# Substitutions in a minibinder against a SnoaL-like protein

The target is a SnoaL-like domain-containing protein from Bacteroidota, and the sequence used may represent a single domain of it. Its binding site combines helix, strand and loop residues. The binder is a helical miniprotein of 65 residues.

Target sequence: MRITSFPTLALALLMLFACNQGKDAENKMEKNEGLEIAKKELLISTVETYIKGIKERDFSIIPYAEKVTMRTPFTKNGTKIQLKGKEALFNEWWKPLLLTPNAKEVVFKVTDYYFNESLTSIVVESVVTDYNAEPPAIVYVAERFTLNEAGEIIDQINHIDVRDVLTPGWSEK

Starting binder: NDSKAKVSFITYFLVGIALNKIKRESGGKPPSKEEIEDVVKKAKKKFNLSDKQVEKLIKFFLKNQ

Folding the sequences together gives this model.
Amino acid sequence: MRITSFPTLALALLMLFACNQGKDAENKMEKNEGLEIAKKELLISTVETYIKGIKERDFSIIPYAEKVTMRTPFTKNGTKIQLKGKEALFNEWWKPLLLTPNAKEVVFKVTDYYFNESLTSIVVESVVTDYNAEPPAIVYVAERFTLNEAGEIIDQINHIDVRDVLTPGWSEK
Amino acid sequence: NDSKAKVSFITYFLVGIALNKIKRESGGKPPSKEEIEDVVKKAKKKFNLSDKQVEKLIKFFLKNQ
Repeated sequence: MRITSFPTLALALLMLFACNQGKDAENKMEKNEGLEIAKKELLISTVETYIKGIKERDFSIIPYAEKVTMRTPFTKNGTKIQLKGKEALFNEWWKPLLLTPNAKEVVFKVTDYYFNESLTSIVVESVVTDYNAEPPAIVYVAERFTLNEAGEIIDQINHIDVRDVLTPGWSEK
Repeated sequence: NDSKAKVSFITYFLVGIALNKIKRESGGKPPSKEEIEDVVKKAKKKFNLSDKQVEKLIKFFLKNQ
């Protein structure tokens, strides 16, 4: 019975705690720091849930907004057309991904996080090692997620470097 | 022997995306057997797949349309 509103409640409590100091500028600075921490934690938690959705093959746990958009290098004939809406996201990107067998042989390792200035977006950099390949294929991934105030993903951009898997010439013997 | 016939997760995914493109371009019509075989034949060259890996990909996508 976990709900996504918990980070919002924690944020409100941090703001009330800061007012207990009775100071003007110092209390404002502490409140701003608490707000930033809560926003970063929400962004990281969203990425962790997204990764869990991939590993457990469960699209339904990922907090996509109904009108979410996604841009990815593989979904249109060389154009950067965005997928619009949760249904398109599922049918054009997630369904092919979820139909892919042997996900347990894929190791997903987060290497870094980057935040925008307003703390509404996160980029997660990852290395994906695919042990179904011989030798194992290394895929470098950077994915950007943007959240609304309710903590739902409203936009996602995928950057996926598959050169290690593509043509025989990409890593020429 | 099963490990030698394994197909990478990324290869399955990219073939799936290519077939989905064919479906979009046909107005939602599932790819034909010939279209699946053609996509997988191109993948054989790009990913240096064995005949057994090709057979595995074709069987998988024929079943999962």

The site includes a helical stretch of the target from Glu92 to Leu99, the following loop, and Phe74, Asp130 and Val165. The binder meets it mainly through helix 1. All structures and binding outcomes here are computer predictions, not measurements. Each trial makes substitutions in the parent, the best design up to that point.

## Trial 1

Together, F9M, N20E and I22V are predicted to yield a tighter binder. In helix 1, Glu20 trades a hydrogen bond to target Glu92 for a salt bridge with Lys95 and contact with Pro96, and this charge pairing may drive the gain. Met9 keeps target Thr100, Val106 and the backbone hydrogen bond to Asp130, but loses Leu97 and Ala103. Position 22 has no stable contact before or after. The pose also shifts, which further blurs the credit. All three substitutions are carried forward.

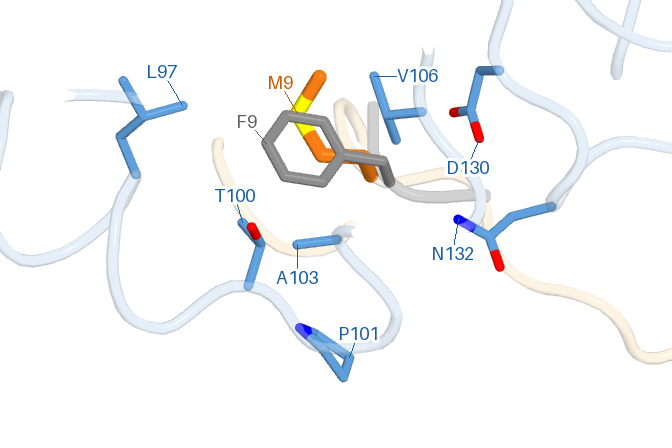
F9M near target Leu97, Thr100, Val106 and Asp130, with the old side chain gray, the new one orange and target residues blue. The close-ups each come from a single predicted structure, whose polar contacts are dashed; a bond that most other predictions lack is treated as absent in the text.

## Trial 2

Relative to the parent, Y12E and I17S greatly weaken the predicted association. Binder Tyr12 rests against target Thr100 and Pro101, and Ile17 against Phe74 and Pro96. The variant cannot be placed reliably, perhaps because smaller polar side chains cover these largely nonpolar surfaces poorly. The parent is retained.

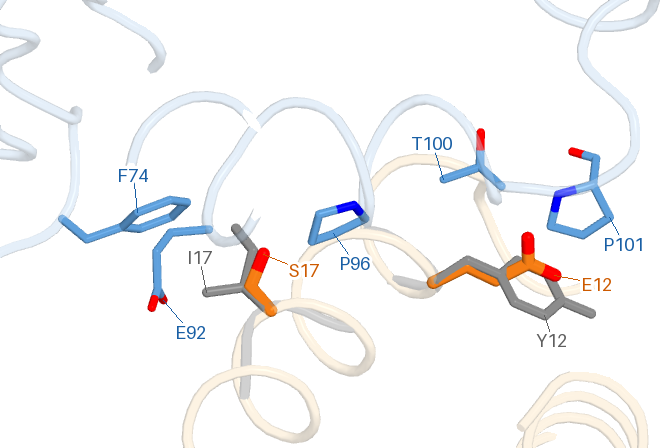
I17S and Y12E, laid onto the parent's pose, near target Phe74, Pro96, Thr100 and Pro101.

## Trial 3

For modelled binding, I17R and F47L are harmful, and the parent stands. Arginine brings a charge to the position facing target Phe74 and Pro96, while leucine removes the helix 2 ring that touches target Leu166. Either could be responsible, as the variant's binding geometry is uncertain.

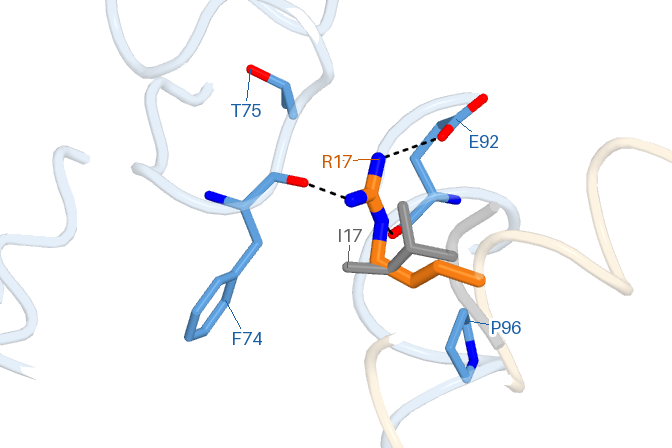
I17R near target Phe74, Glu92 and Pro96.

## Trial 4

M9F with F13M is predicted to weaken binding sharply and is discarded. No dependable complex emerges. The first substitution restores the starting residue beside target Thr100 and Val106. The second replaces a rigid ring lying against target Trp93, Pro96 and Leu97 with a flexible chain, and is the likelier cause.

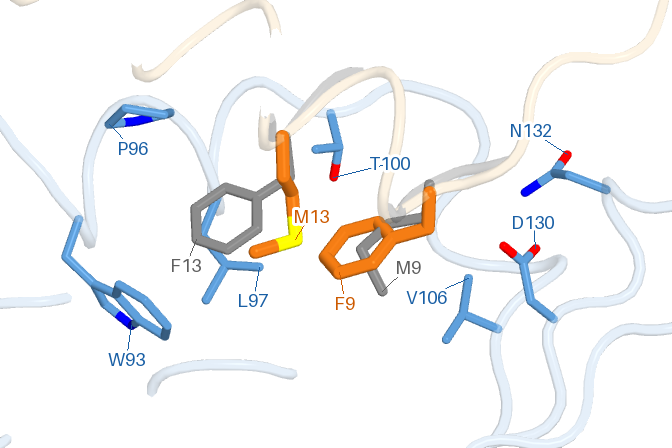
M9F and F13M, laid onto the parent's pose, near target Trp93, Pro96, Leu97 and Val106.

## Trial 5

By the model's reckoning, the V7H and R24W variant is a much weaker binder than the parent, which is kept. Val7, in the loop before helix 1, only grazes target Asn132, whereas Arg24 forms a salt bridge with target Glu92. Tryptophan cannot supply that charge, a plausible explanation, although the variant's placement is unresolved.

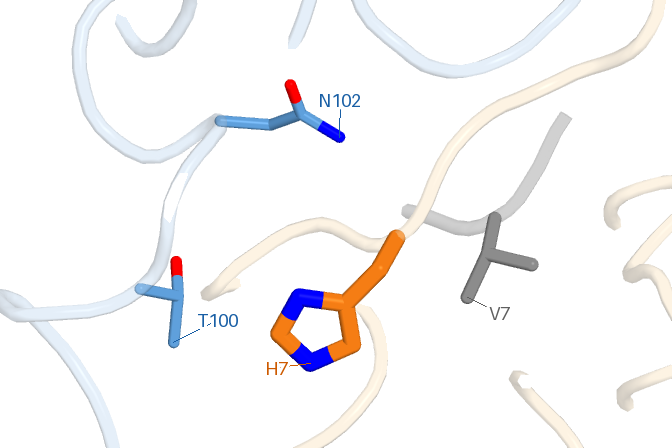
V7H near target Thr100 and Asn102.

## Trial 6

Adding E20D and F60I should make binding much weaker, so neither is adopted. Aspartate keeps the charge of Glu20 but has less reach toward target Lys95. Isoleucine removes the flat ring that helix 3 sets against target Pro101. Without a trustworthy pose, these effects cannot be separated.

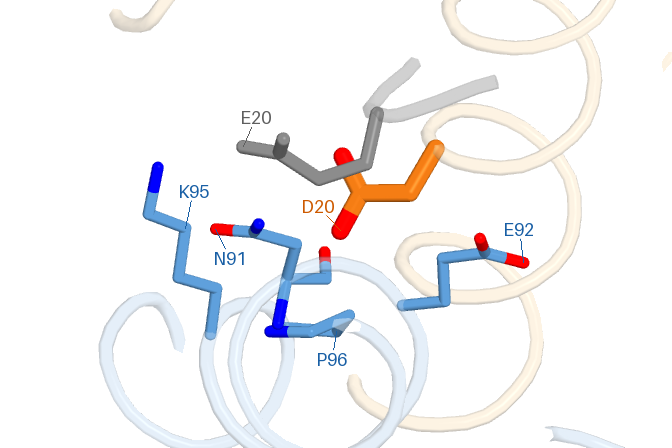
E20D near target Glu92, Lys95 and Pro96.

## Trial 7

S3E and F13L yield a far looser predicted binder, with no well-defined placement, and are dropped. Binder Ser3 lies in a loop and only brushes target Glu134, so glutamate could introduce repulsion. Leu13 remains hydrophobic, but may not fill the space phenylalanine occupies against target Trp93, Pro96 and Leu97.

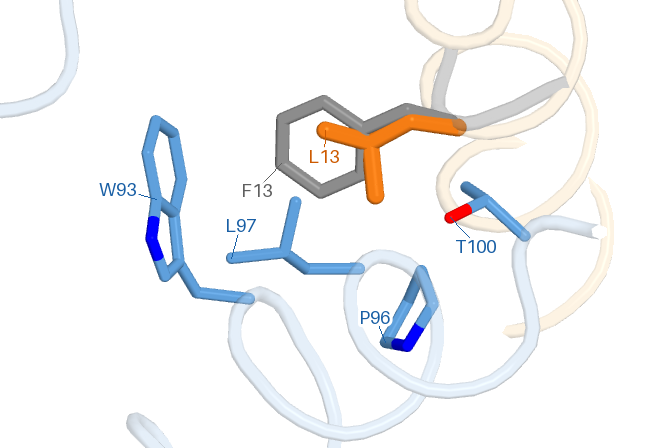
F13L, laid onto the parent's pose, near target Trp93, Pro96 and Leu97.

## Trial 8

Relative to the parent, G16M and F60T severely weaken the computed association and are not kept. Binder Gly16 just reaches target Pro96, and there may be little room for methionine. Threonine removes the aromatic contact with target Pro101. Both explanations are tentative because the model cannot settle on a complex.

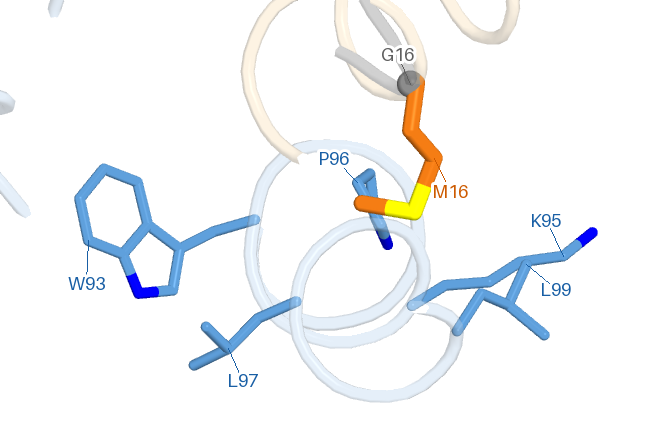
G16M, laid onto the parent's pose, near target Lys95, Pro96 and Leu99.

## Trial 9

For predicted binding, K21Q and K42D are beneficial. Neither original lysine holds a lasting target contact. Gln21 now hydrogen bonds to the backbone of target Lys76, while Asp42, in helix 2, remains without a partner. Binder Glu25 also gains a salt bridge with Lys76, and Glu20 gains contact with target Glu92. Removing positive charge near Lys76 may ease the approach to this loop. The variant becomes the parent.

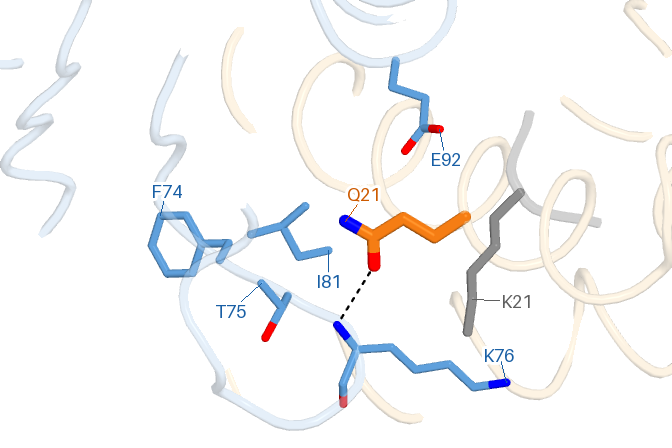
K21Q near target Phe74, Thr75 and Lys76.

## Trial 10

I17P with F60I is predicted to weaken binding greatly, leaving the parent in place. Binder Ile17 now sits against target Trp93 and Pro96. Proline lacks a backbone amide hydrogen and probably distorts helix 1 there, while Ile60 again removes the ring beside target Pro101. No credible bound arrangement is found.

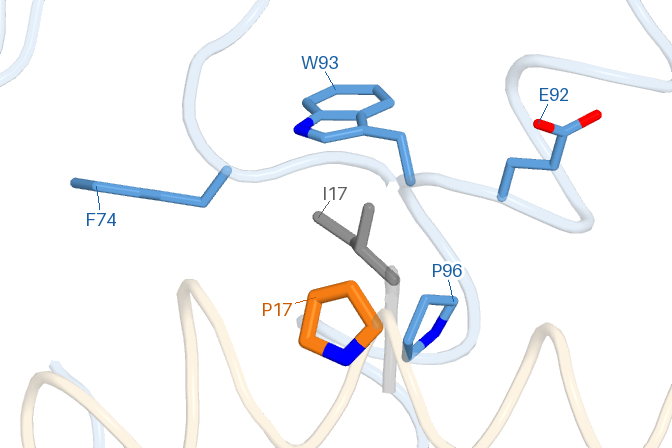
I17P near target Phe74, Trp93 and Pro96.

## Trial 11

In the model, the L14V, I17V and Q21P variant is a weaker binder than the parent and is set aside. The smaller valines preserve their contacts, Val14 with target Phe74 and Val17 with Trp93 and Pro96, and binder Phe13 gains Phe74. Pro21, however, loses the hydrogen bond to target Lys76 and only skims Glu92. The salt bridge from binder Glu20 to target Lys95 also disappears, suggesting that proline disturbs this polar part of the helix.

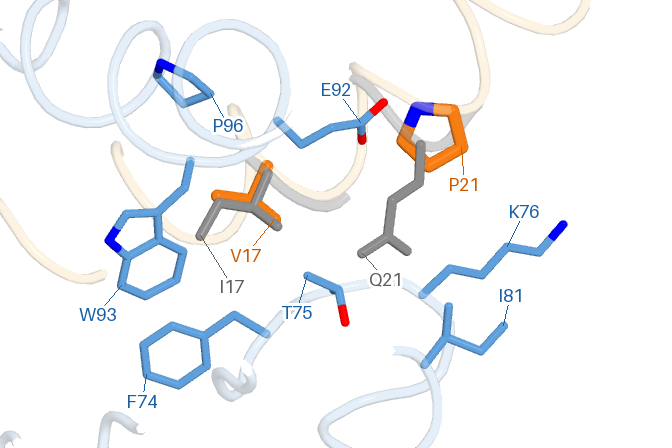
I17V and Q21P near target Lys76, Glu92, Trp93 and Pro96.

## Trial 12

Adding I17G and E20Q should weaken binding substantially, and the parent is unchanged. Glycine removes the side chain that meets target Trp93 and Pro96 and tends to destabilize helices. Glutamine matches glutamate in size but cannot form the salt bridge with target Lys95. The variant's position is too uncertain to show which matters more.

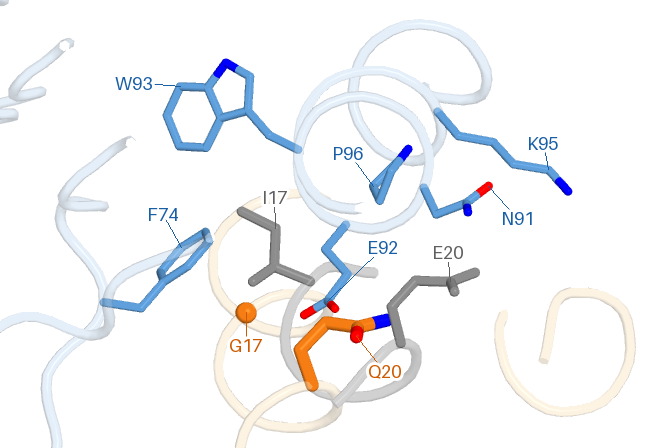
E20Q and I17G near target Trp93, Lys95 and Pro96.

## Trial 13

V7M and F47P give a much looser binder in the prediction and are rejected. Met7, like valine, makes only marginal contact around target Asn132. Pro47 gives up the ring's contacts with target Val165 and Leu166, merely brushes Thr167, and may disrupt helix 2. Binder Lys6 loses target Asn132, and Tyr12 loses Thr100. New contacts, including a hydrogen bond from binder Ser8 to target Asp130, apparently fail to compensate.

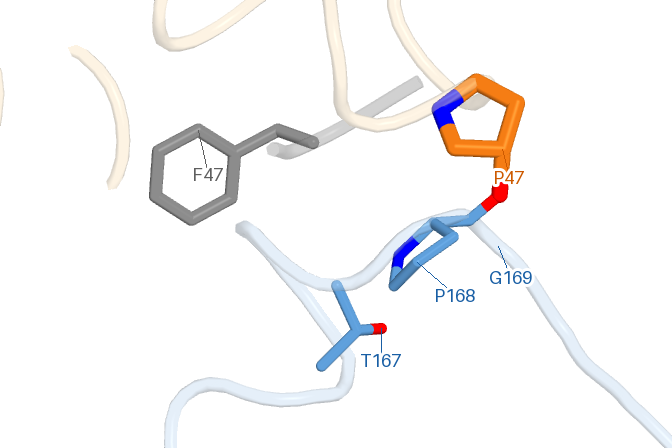
F47P, with the parent laid onto the new pose, near target Thr167, Pro168 and Gly169.

## Trial 14

Compared with the parent, Y12R, E20K and F60M greatly weaken the modelled association, and none is retained. Both binder rings that touch target Pro101 are removed, and Lys20 would face target Lys95 with a like charge. Any of these changes could explain why no reliable complex forms in the model.

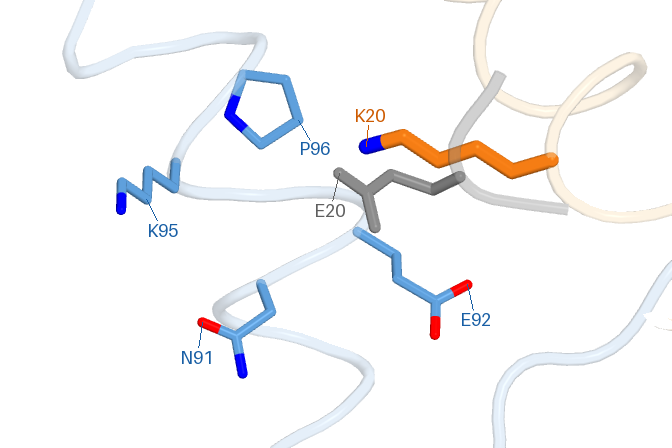
E20K near target Glu92, Lys95 and Pro96.

## Trial 15

For computed binding, S8L and F13I are very harmful, and the parent stays. Ser8, just before helix 1, lightly touches target Asp130, Asn132, Ala133 and Val165, where leucine may be too bulky. Branched Ile13 may fit target Trp93, Pro96 and Leu97 less well than a ring. The variant's pose is indeterminate.

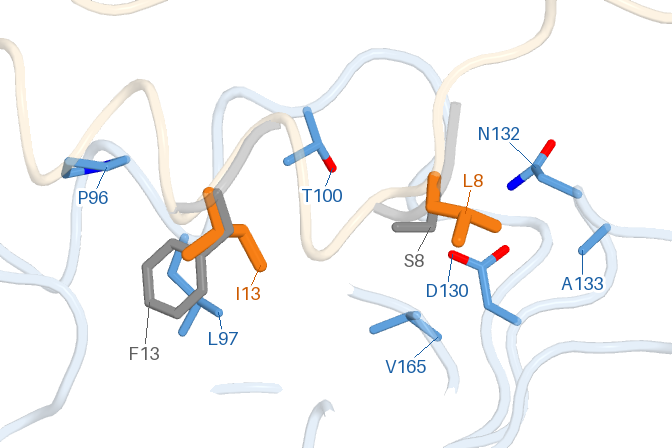
S8L and F13I near target Pro96, Leu97, Asp130 and Asn132.

## Trial 16

S8L with F13A is predicted to weaken binding markedly and is discarded. Alanine would leave most of the space beside target Trp93, Pro96 and Leu97 empty, and the model again finds no convincing placement. Because Leu8 accompanies both this change and F13I, its own cost remains unknown.

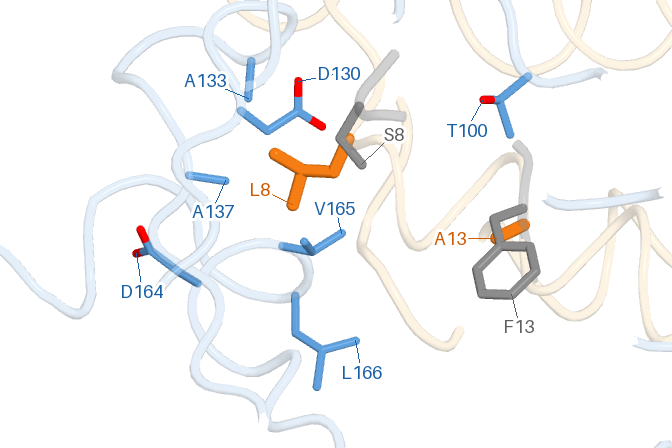
F13A and S8L, laid onto the parent's pose, with target Thr100, Asp130 and Val165.

## Trial 17

By the model's estimate, the M9F and T11V variant is a stronger binder than the parent and replaces it. Phe9 keeps methionine's contacts and regains target Leu97, suggesting a fuller hydrophobic fit. Val11, like threonine, has only slight contact with target Val165. Binder Ser8 gains a hydrogen bond to target Asp130, and Ile10 contacts Val139. The result also points to F13M as the main liability in trial 4, although the parents differ.

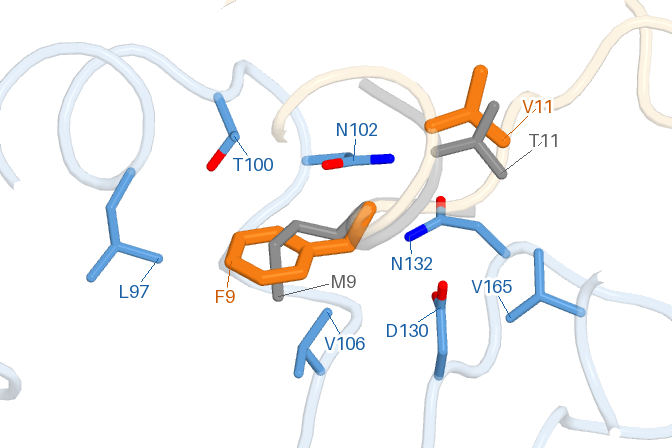
M9F and T11V near target Leu97, Val106, Asp130 and Val165.

## Trial 18

Adding F9L and Q21H should make binding weaker, so the parent is kept. Leu9 retains target Thr100, Val106 and the backbone bond to Asp130 but, like methionine, misses Leu97. His21 loses the hydrogen bond to target Lys76. Binder Glu25 also loses its salt bridge with Lys76, and Val7 and Tyr12 lose contact with target Asn102. Both substitutions may contribute.

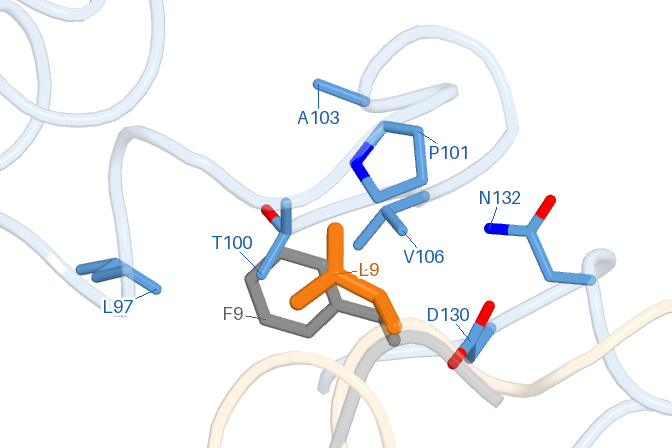
F9L near target Leu97, Thr100, Val106 and Asp130.

## Trial 19

L14I and A18E yield a tighter predicted binder, and both are carried forward. Ile14 touches target Phe74 just as leucine does. Ala18 scarcely reaches target Lys76, whereas the longer Glu18 lies against it. Added contact and complementary charge may explain the gain, although no salt bridge is seen between the two.

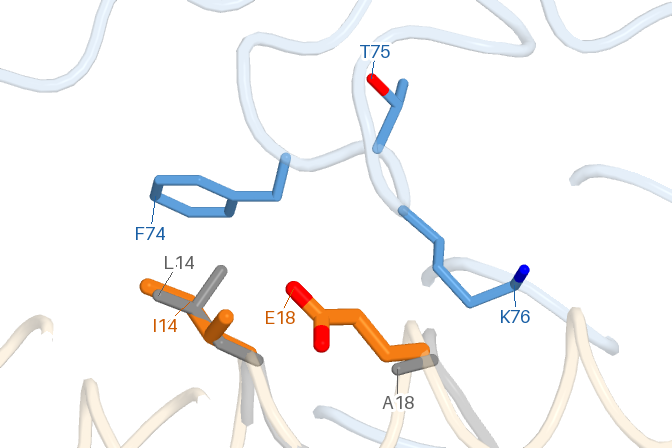
A18E and L14I near target Phe74, Thr75 and Lys76.

## The resulting design

The trial 19 variant is the best overall. It is predicted to bind far better than the starting design, and its interface is modelled with confidence. It carries T11V, L14I, A18E, N20E, K21Q, I22V and K42D, with position 9 back at phenylalanine.

Final binder: NDSKAKVSFIVYFIVGIELEQVKRESGGKPPSKEEIEDVVKDAKKKFNLSDKQVEKLIKFFLKNQ

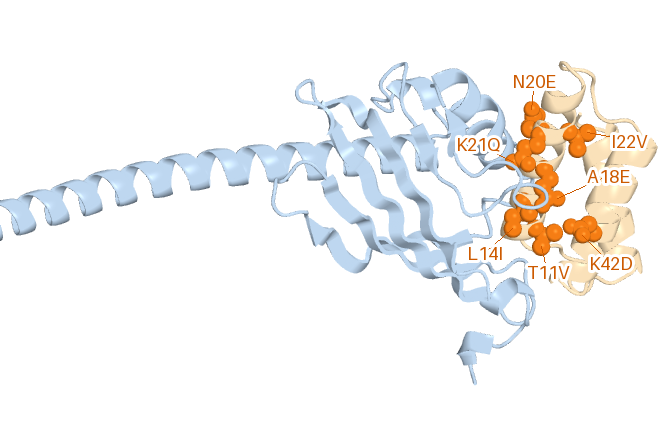
The final complex, with the target pale blue, the binder pale orange and side chains that differ from the start as orange spheres.

## What the target wants from a binder

Since substitutions come in groups, these preferences are inferences. The predictions favor a hydrophobic face on helix 1. Binder Phe9 covers target Leu97, Thr100 and Val106, while Phe13 and Ile17 meet Phe74, Trp93 and Pro96. Every variant that replaces either of the latter two binder residues has weaker predicted binding. Binder Ile10 contacts target Val139, Val162 and Val165, and a branched aliphatic residue at position 14 meets Phe74. Aromatic rings appear preferable at binder positions 12 and 60, beside target Pro101, and at 47, beside Val165 and Leu166.

Around this core, the predictions favor matched polar groups: binder Glu20 with target Lys95, Arg24 with Glu92, and Glu18 and Gln21 with Lys76. Binder Ser8 and the backbone at position 9 hydrogen bond to target Asp130.

The predictions argue against shrinking or charging the hydrophobic core, placing proline in the helices, and shortening, neutralizing or reversing Glu20. Bulky side chains at binder positions 8 and 16 also warrant caution, though both are tested only alongside the loss of an aromatic ring.